Engineer: The target is a glutaredoxin from Archaea.
Target sequence: MYNPVTAHDTAMAEIDLYDRPDCPYSKRVRRVLDVLSVDYEETIVPSDKDDRDELESLTGQRGVPVIIDDNHPNGLSGSGDIADYIKTNYE
Starting nanobody sequence: QVQLVESGGGSVQAGGSLRLSCAASGNTDLIDAMGWFRQGPGKEREGVASILTRLDITYYTDSVKGRFTISQDNAKNTIYLQMNSLKPEDTAMYFCAGQIFLGPNVLDPKEYDYWGRGTQVTVSS

In silico complex, binder last:
């Protein structure tokens, strides 16, 4: 039996962060991720909320910051809630 | 919006100990760091110790490392400074401070937004 387990390769929870450089709440989340040395992929959304159709399709809303990971496939919002979640679930 | 109240200051002989408390009240959800700062006679205010309140990570200035311990009680929105092996050069007004969102330097007084009135610590020879 070969080793089929992409469970060895267990899908590593990897955070996708949707944010903007000019958003103070997004900065709060980036600082938390940086201090805890948690890897993430950043997607900068358009400045105009009306242009955020992709974010709305993924998460059901157009606000930032939002993270997506295996536990929150439809996104977790709220910079304080995100900070608490990262502290509890990542290193 | 945020009020910080220090307590626990006083006079002690060199080698002694004191424990400072700082109770935070008001809209504290935005405070990501709290710290202790001190100002001695004729000196500028300097950082002593700070704690990243959501992350429970602590920082100390070199002169107090190993002697002072910052801690927190999240349920009470309170931070503490346990000061052991006190020296005359620790004599200062000690201030509690809070930083809105986490900034790059958590021991720099210019990075802090809310301040208490201070509590005097006097260490005699």
């Amino acid at each position: 039996m070969y080793n089929p387990v992409t469970a060895h390769d267990t899908a590593m929870a990897e955070i996708d962060l949707y944010d903007r450089p000019d958003c103070p709440y997004s900065k709060r989340v980036r600082r938390v991720l940086d201090v805890l040395s948690v890897d993430y992929e950043e997607t900068i959304v358009p400045s105009d909320k009306d242009d955020r159709d992709e974010l709305e399709s993924l998460t059901g809303q157009r606000g930032v910051p939002v993270i997506i990971d295996d536990n929150h496939p439809n996104g977790l919002s709220g910079s304080g809630d995100i900070a608490d979640y990262i502290k509890t679930n990542y290193e | 919006q945020v009020q910080l109240v220090e307590s626990g200051g006083g006079s002690v002989q060199a080698g002694g100990s004191l424990r400072l408390s700082c109770a935070a009240s008001g809209n504290t959800d935005l405070i990501d760091a709290m710290g202790w700062f001190r100002q001695g006679p004729g000196k500028e205010r300097e950082g002593v110790a700070s704690i990243l309140t959501r992350l429970d990570i602590t920082y100390y200035t070199d002169s107090v490392k190993g002697r002072f311990t910052i801690s927190q009680d999240n349920a009470k929105n309170t931070i503490y400074l346990q000061m052991n092996s006190l020296k005359p050069e620790d004599t200062a007004m000690y201030f509690c401070a809070g930083q809105i969102f986490l900034g790059p330097n958590v021991l720099d007084p210019k990075e802090y937004d809310y301040w208490g009135r201070g509590t005097q610590v006097t260490v005699s020879s």

Analyst: Every verdict on binding here is a prediction, resting on a computed score for a modelled interface; neither structures nor outcomes are measured.

Engineer: Counting residues straight along each chain as shown, the first candidate is T58A + I100F. T58 sits in CDR2 and I100 in CDR3. Are these mutations likely to make the binder stickier toward the target?

Analyst: No, likely less sticky. Neither T58 nor I100 has a steady contact with the target in the parent sequence, so no lost contact explains the drop. The model also fails to settle on a reliable placement for the changed binder, which leaves the new side chains' roles unknown. The parent sequence stays as it is.

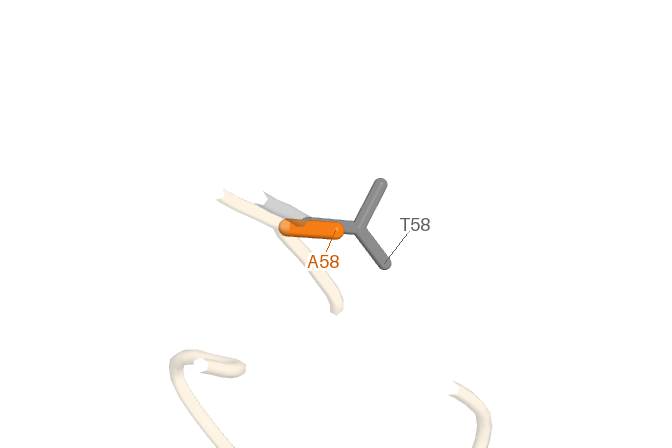
Close-up of T58A, with the old side chain gray and the new one orange; no target residue, which would be blue, is close enough to be drawn. Here and below, any dashes link polar atoms that lie close in one sampled model; the description keeps to bonds found in a majority of the models.

Engineer: Next is L30G + L102R + K110S, with L30 in CDR1 and the other two in CDR3. Suppose someone swapped these in. Would that be an upgrade for binding?

Analyst: No, a large downgrade is predicted. In the parent, L102 rests against the target's R31, L30 only grazes the target's R28, and K110 has no steady contact. No dependable pose emerges for the candidate. A plausible reason is charge: L102R brings a positive side chain to a spot beside the positive R31. The three mutations arrive together, though, so the blame can't be pinned on one. The parent is unchanged.

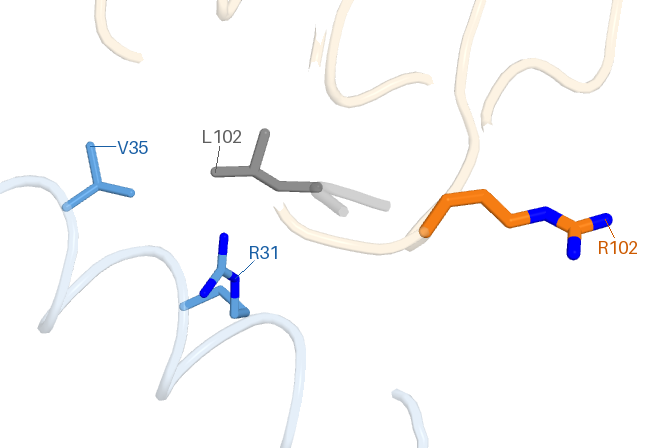
Close-up of L102R, the variant laid onto the earlier design's pose, with the target's R31 and V35.

Engineer: The next candidate is L30G + T58P + L102F. Is binding to the target worse or better with it?

Analyst: Neither; it is predicted to be about unchanged. F102 keeps the contact with the target's R31 and extends to V32 and V35, and the binder's L52 also gains contact with V35. Against that, the binder's R54 loses a side-chain hydrogen bond to the backbone of the target's G80. Gains and losses may roughly cancel. G30 still only grazes R28, and P58 touches nothing steadily, as T58 did. None of the three is carried forward.

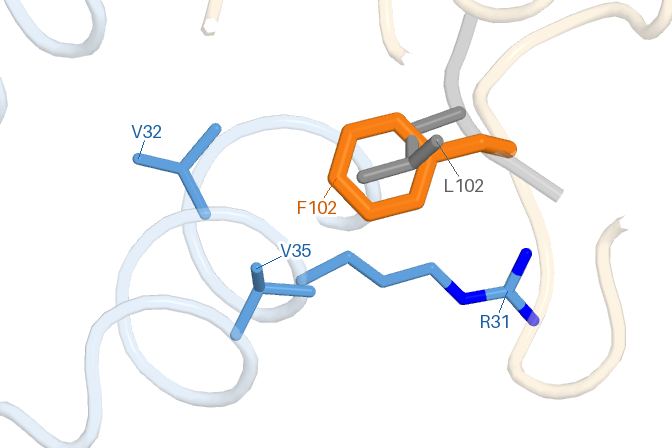
Close-up of L102F, with the target's R31, V32 and V35.

Engineer: Now L30G + I100F, one mutation in CDR1 and one in CDR3. Is the binder likely to become stickier?

Analyst: No, likely less sticky. The parent has little to lose directly at these positions: L30 has a marginal contact with the target's R28, and I100 has none that is steady. The modelled pose of the candidate isn't trustworthy, so the contacts don't explain the result. The parent sequence remains the starting one.

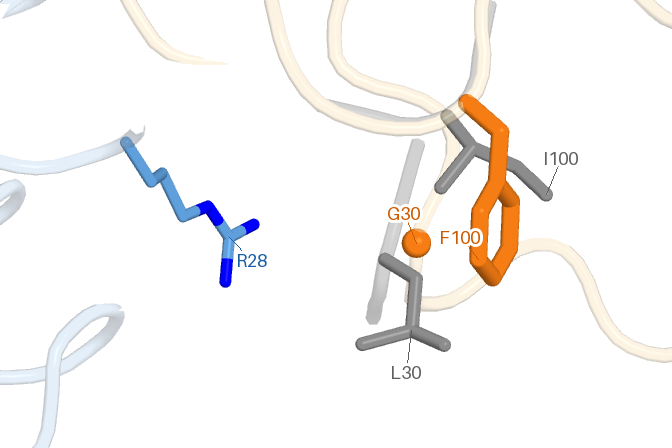
Close-up of L30G and I100F, with the target's R28.

Engineer: The next candidate is F101Y + D113T, both in CDR3. Would swapping them in be an upgrade for binding?

Analyst: No, a downgrade is predicted. F101 lies against the target's P24, Y25 and R28 in the parent, while D113 makes no steady contact. Tyrosine keeps the aromatic ring but adds a polar hydroxyl, which may sit less comfortably here in this setting. With no reliable pose and two mutations at once, that stays tentative. Neither is kept.

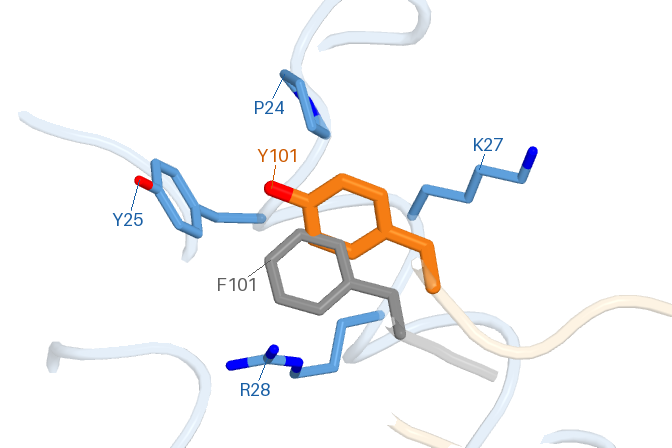
Close-up of F101Y, with the target's P24, Y25, K27 and R28.

Engineer: Next comes I31L + L102F, in CDR1 and CDR3. Is binding worse or better?

Analyst: Better, by prediction. F102 holds on to the target's R31 and adds V32 and V35, probably because the larger, greasy ring covers more of that nonpolar surface. Position 31 has no steady contact before or after, so its share is unclear. The same F102 contacts appeared alongside L30G + T58P without a predicted gain, so the company a mutation keeps matters. Both mutations are carried forward: the parent sequence now has L31 and F102.

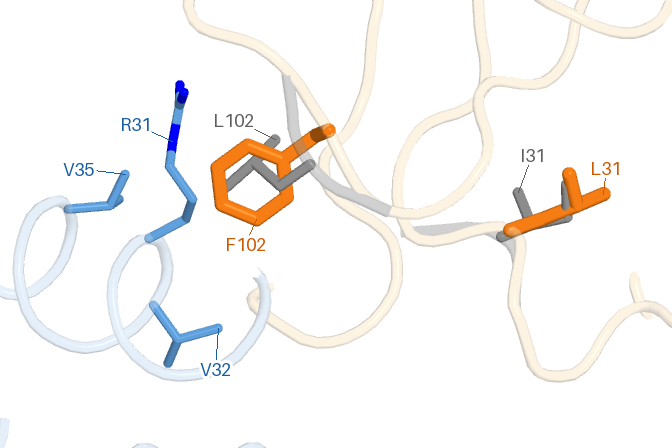
Close-up of L102F and I31L, with the target's R31, V32 and V35.

Engineer: On that parent, the candidate is L52F + T58A + I100F, two mutations in CDR2 and one in CDR3. Is it likely to be stickier?

Analyst: No, likely far less sticky. L52 has only a slight contact with the target's V35, and T58 and I100 have no steady ones. The model finds no pose worth trusting, and the old contacts are too few to account for so large a drop. The three can't be separated, and the parent keeps L52, T58 and I100.

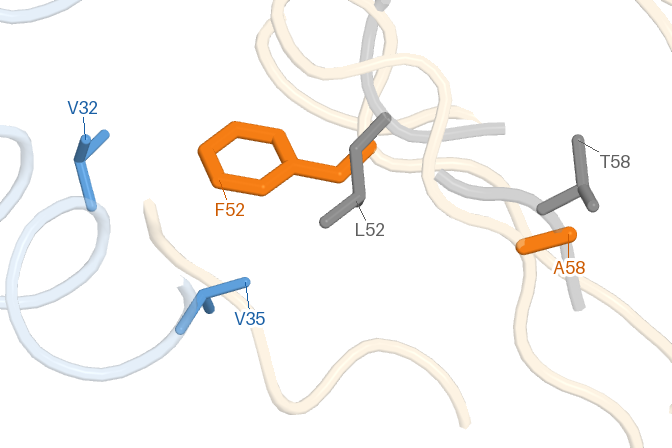
Close-up of L52F and T58A, with the target's V32 and V35.

Engineer: Then L52F + F101Y, in CDR2 and CDR3. Would that be an upgrade?

Analyst: No, a large downgrade is predicted. F101 packs against the target's P24, Y25 and R28, whereas L52 only brushes V35. Both replacements are aromatic, so loss of ring character isn't the answer, and without a dependable pose the contacts give no clear reason. Both positions stay as they were.

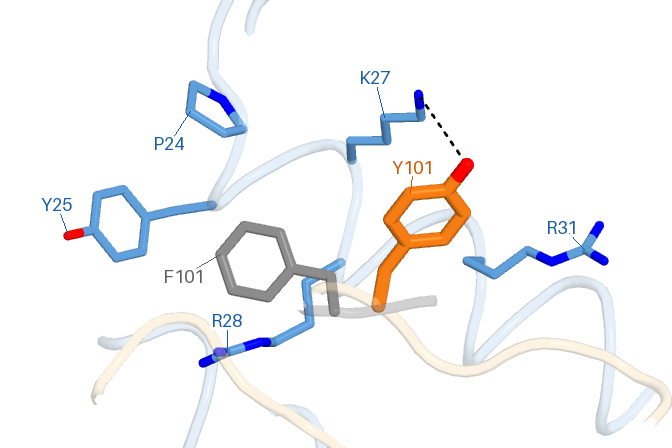
Close-up of F101Y, with the target's P24, Y25, K27, R28 and R31.

Engineer: The next candidate is L30G + I100F + F101Y. Is binding to the target worse or better with it?

Analyst: Better, by prediction. F100, where isoleucine had no steady contact, now packs on the target's P24, Y25 and R28, and its backbone hydrogen-bonds to R28. Y101 packs on P24, K27 and R28, giving up Y25. G30 replaces a faint touch on Y25 and R28 with a backbone hydrogen bond to R28. Elsewhere, R54 gains packing on the target's A83, and F102 gains a backbone hydrogen bond to R31.

The likely benefit is a pair of neighbouring aromatic rings covering this patch. The credit belongs to the trio, since no variant isolates one member. All three are carried forward, joining L31 and F102.

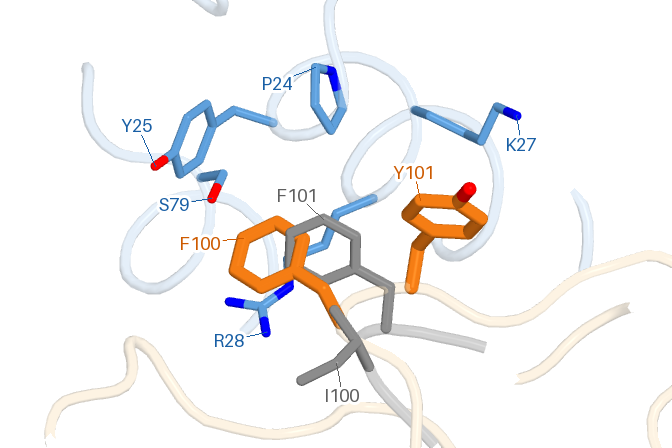
Close-up of F101Y and I100F, with the target's P24, Y25, K27, R28 and S79.

Engineer: Now L31I + F102W, in CDR1 and CDR3. Is this likely to make the binder stickier?

Analyst: No, likely far less sticky. F102 packs on the target's R31, V32 and V35 and has a backbone hydrogen bond to R31; L31 only skims R28. Tryptophan is also aromatic but bulkier, so it may not fit where phenylalanine does. No reliable pose confirms that, and L31I could contribute. The parent keeps L31 and F102.

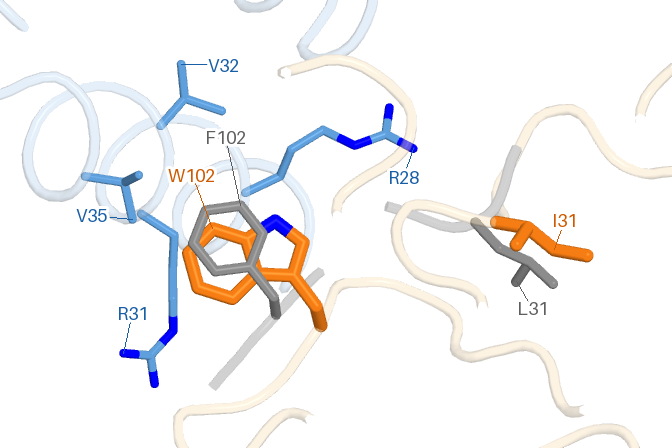
Close-up of F102W and L31I, with the target's R28, R31, V32 and V35.

Engineer: Suppose someone swapped in G30N + Y101D + F102I. Would that be an upgrade for binding?

Analyst: No, a large downgrade is predicted. Y101 packs on the target's P24, K27 and R28, and F102 on R31, V32 and V35; G30 offers its backbone hydrogen bond to R28. The candidate removes two aromatic rings at once, which probably costs much of that packing. Aspartate at 101 would have positive K27 and R28 nearby, but any benefit from that charge doesn't rescue the prediction. The pose is unreliable, and the parent stands.

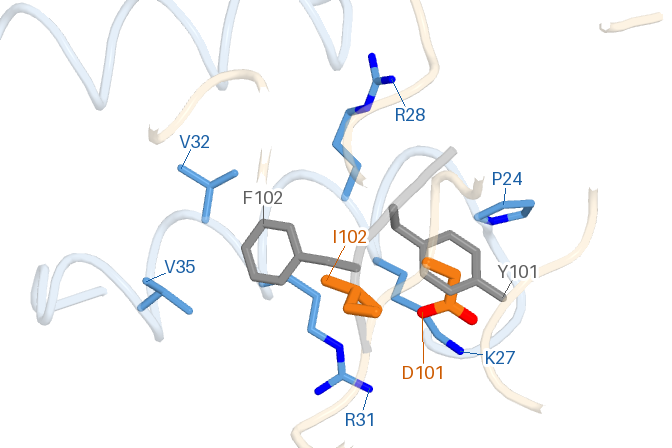
Close-up of Y101D and F102I, the variant laid onto the earlier design's pose, with the target's P24, K27, R28, R31, V32 and V35.

Engineer: Next, G30W + F100D, in CDR1 and CDR3. Is binding worse or better?

Analyst: Much worse, by prediction, and here the modelled contacts can be compared. W30 packs on the target's Y25 and R28, but the backbone hydrogen bond from position 30 to R28 is gone. D100 has no steady contact, where F100 had packed on P24, Y25 and R28 and made its own backbone bond to R28.

The binder's L55 gains V32, while D32 loses its packing on R28, and R54 loses both its bond to the backbone of G80 and its packing on A83. A small charged side chain is probably a poor stand-in for the ring at 100, and the new tryptophan doesn't make up the difference. The parent keeps G30 and F100.

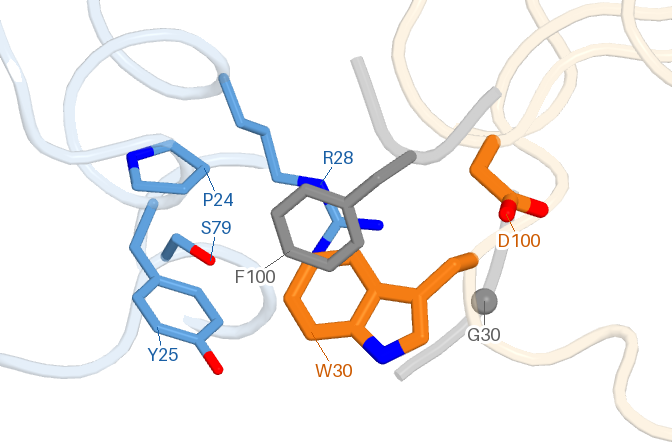
Close-up of F100D and G30W, with the target's P24, Y25, R28 and S79.

Engineer: The candidate now is L52F + D113T, in CDR2 and CDR3. Is it likely to be stickier toward the target?

Analyst: Yes, likely stickier. L52 has no steady contact in this parent, whereas F52 packs on the target's R31, V32 and V35. F102 gives up its packing on those same three residues but keeps its backbone hydrogen bond to R31. So the phenylalanine at 52 takes over the nonpolar patch, and its larger ring likely helps.

Position 113 touches nothing steadily before or after, so any effect of D113T is unexplained. L52F was part of two candidates predicted to be far worse, but those had different partners and an earlier parent. Both mutations are carried forward, and the parent sequence now has G30, L31, F52, F100, Y101, F102 and T113.

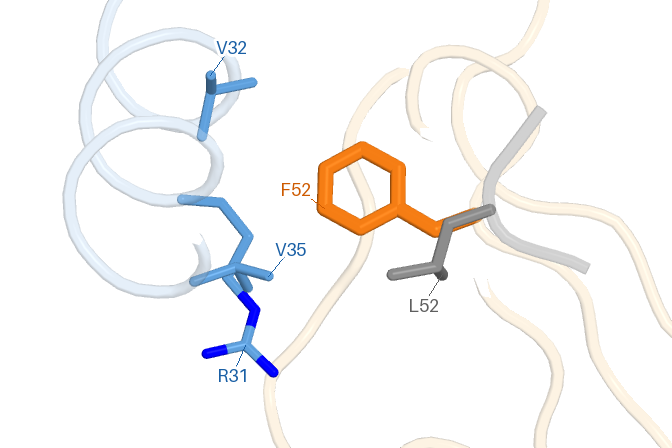
Close-up of L52F, with the target's R31, V32 and V35.

Engineer: Next is D29A + I57L + G103S, one mutation in each CDR. Would it be an upgrade?

Analyst: No, a large downgrade is predicted. D29 makes a backbone hydrogen bond to the target's R28, I57 lightly touches V35, and G103 lightly touches R31. Alanine still has a backbone able to hydrogen-bond, so the listed contacts don't explain the size of the drop. Losing an acidic side chain near positive R28 may matter, but there is no trustworthy pose to check. The parent is unchanged.

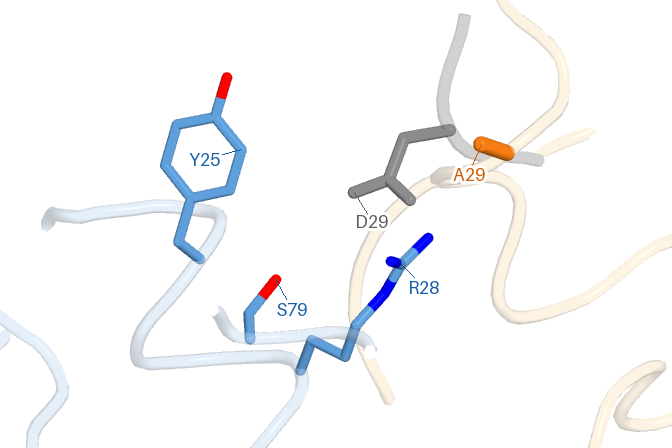
Close-up of D29A, the variant laid onto the earlier design's pose, with the target's Y25, R28 and S79.

Engineer: Now F52Y + L55H, both in CDR2. Is binding to the target worse or better?

Analyst: Much worse, by prediction. F52 packs on the target's R31, V32 and V35, and L55 on V35, L36 and K87. Both replacements are more polar than the originals, which probably suits the valines and leucine poorly. The two changes come together and no dependable pose results, so their shares are unknown. F52 and L55 stay.

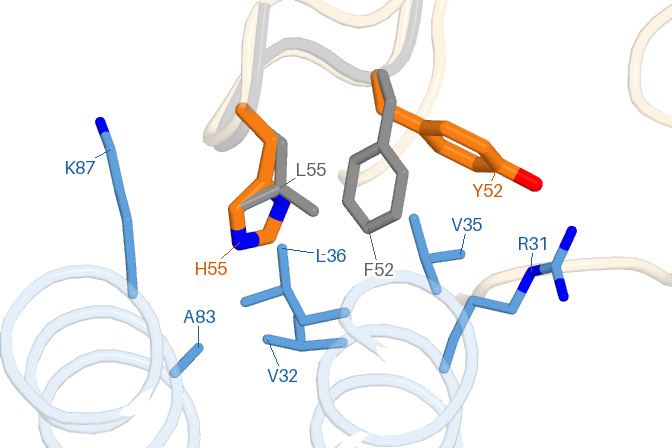
Close-up of L55H and F52Y, the variant laid onto the earlier design's pose, with the target's R31, V32, V35, L36, A83 and K87.

Engineer: The next candidate is T58A + K110S, in CDR2 and CDR3. Is it likely to make the binder stickier?

Analyst: No, likely unchanged. Neither position has a steady contact with the target before or after the swap, which fits the flat prediction. Smaller side chains seem tolerated at both places, at least together and in this parent. They aren't carried forward.

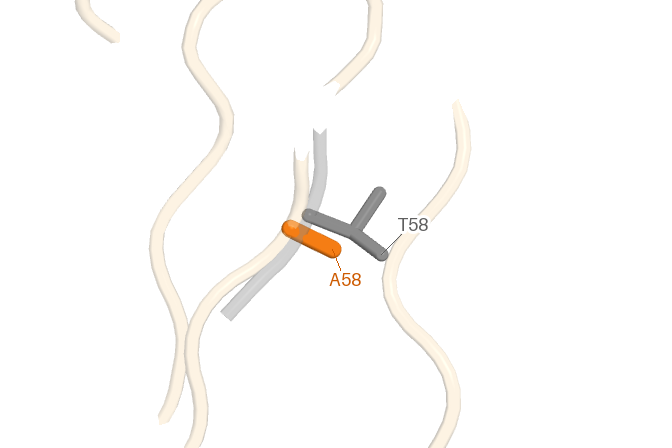
Close-up of T58A; no target residue is close enough to be drawn.

Engineer: Suppose someone swapped in D29R + D32Y + G103A. Would that be an upgrade for binding?

Analyst: No, a large downgrade is predicted. D32 packs on the target's R28 and forms a salt bridge with it, D29 makes its backbone hydrogen bond to the same residue, and G103 barely reaches R31. The candidate removes two negative charges near R28 and adds a positive one, so repulsion is a likely contributor. The pose can't be trusted and the mutations aren't separated. The parent keeps all three original residues.

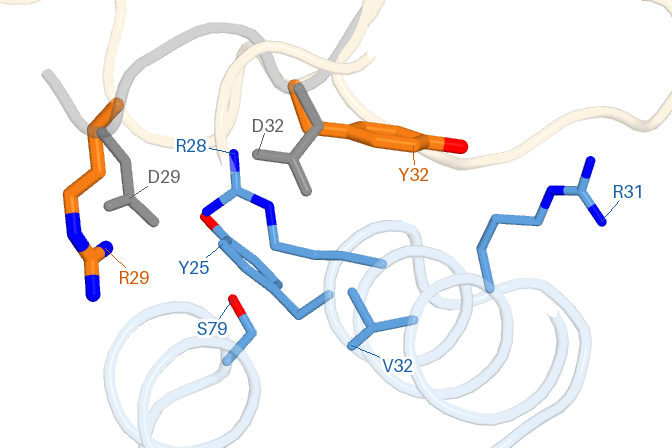
Close-up of D29R and D32Y, the variant laid onto the earlier design's pose, with the target's Y25, R28, R31, V32 and S79.

Engineer: Next, D32N + F100Y, in CDR1 and CDR3. Is binding worse or better with it?

Analyst: Much worse, by prediction. Asparagine is close to aspartate in size but has no charge, so it can't keep the salt bridge with the target's R28. That is the likeliest cost. F100, which packs on P24, Y25 and R28, also changes, gaining a polar hydroxyl, and its part can't be ruled out. No reliable pose is available, and D32 and F100 remain.

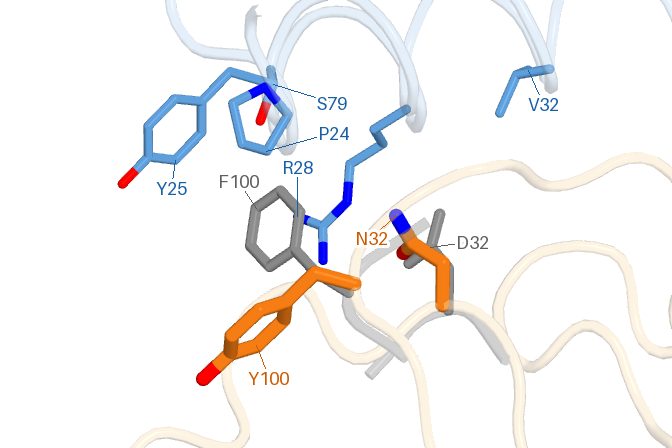
Close-up of F100Y and D32N, the variant laid onto the earlier design's pose, with the target's P24, Y25, R28, V32 and S79.

Engineer: And D32P + G103T, again in CDR1 and CDR3. Is this likely to be stickier?

Analyst: No, likely far less sticky. Proline has no charge to pair with the target's R28, so the salt bridge from D32 is lost here too. G103 has only a slight contact with R31, and the effect of threonine there isn't isolated. The model again gives no dependable pose. The parent sequence stands.

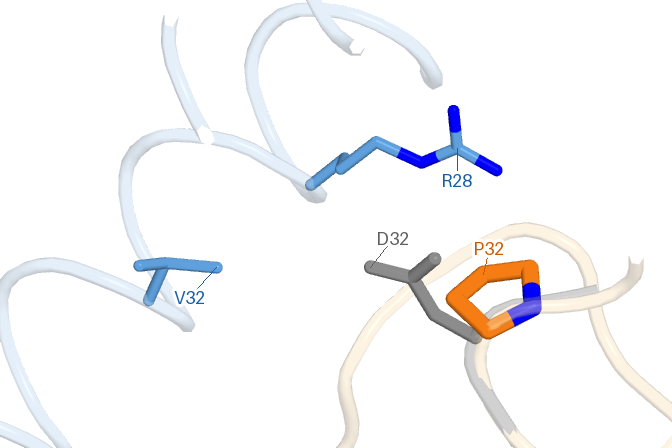
Close-up of D32P, the variant laid onto the earlier design's pose, with the target's R28 and V32.

Engineer: Which sequence comes out best overall?

Analyst: The parent sequence as it now stands: the starting nanobody with L30G + I31L + L52F + I100F + F101Y + L102F + D113T. Its binding is predicted to be far better than the start's, with a confidently modelled interface.
Best sequence: QVQLVESGGGSVQAGGSLRLSCAASGNTDGLDAMGWFRQGPGKEREGVASIFTRLDITYYTDSVKGRFTISQDNAKNTIYLQMNSLKPEDTAMYFCAGQFYFGPNVLDPKEYTYWGRGTQVTVSS

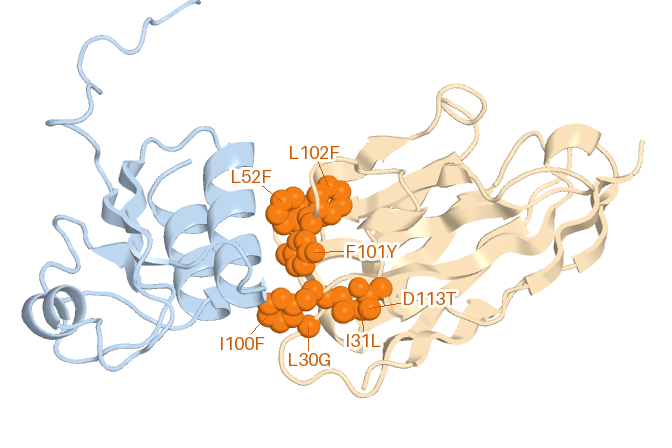
The whole final complex, with the target pale blue, the binder pale orange, and the side chains that differ from the start shown as orange spheres.

Engineer: What does this target want from a binder?

Analyst: The predictions favor aromatic and greasy side chains over its nonpolar patches, with negative charge placed beside R28.

For the target's V32 and V35, they favor phenylalanine at binder position 52, next to leucine at 55, which also reaches L36 and K87. Phenylalanine at 102 covered the valines before F52 did, and still hydrogen-bonds to R31 through its backbone. Candidates with arginine, tryptophan or isoleucine at 102 all fell, though always with other mutations present.

Around P24, Y25, K27 and R28, the predictions favor F100 beside Y101, with G30 adding a backbone hydrogen bond. That trio is supported as a set: L30G + I100F and F101Y + D113T were each predicted worse on the starting sequence. Aspartate at 100 or 101 is best avoided, since both candidates carrying it dropped sharply.

At R28, keep D32. Tyrosine, asparagine and proline there all came with large predicted losses, and none can replace its negative charge, although each had a partner mutation. D29 also looks worth keeping, with the same caution. R54 was never varied, but its modelled salt bridge with the target's D84 and its hydrogen bond to the backbone of G80 argue for leaving it alone.

Positions 58 and 110 look like poor places to seek gains, since they have no steady contacts and T58A + K110S changed little. The broader lesson is to judge a mutation in its setting: L52F and F101Y each appear in both losing and winning candidates.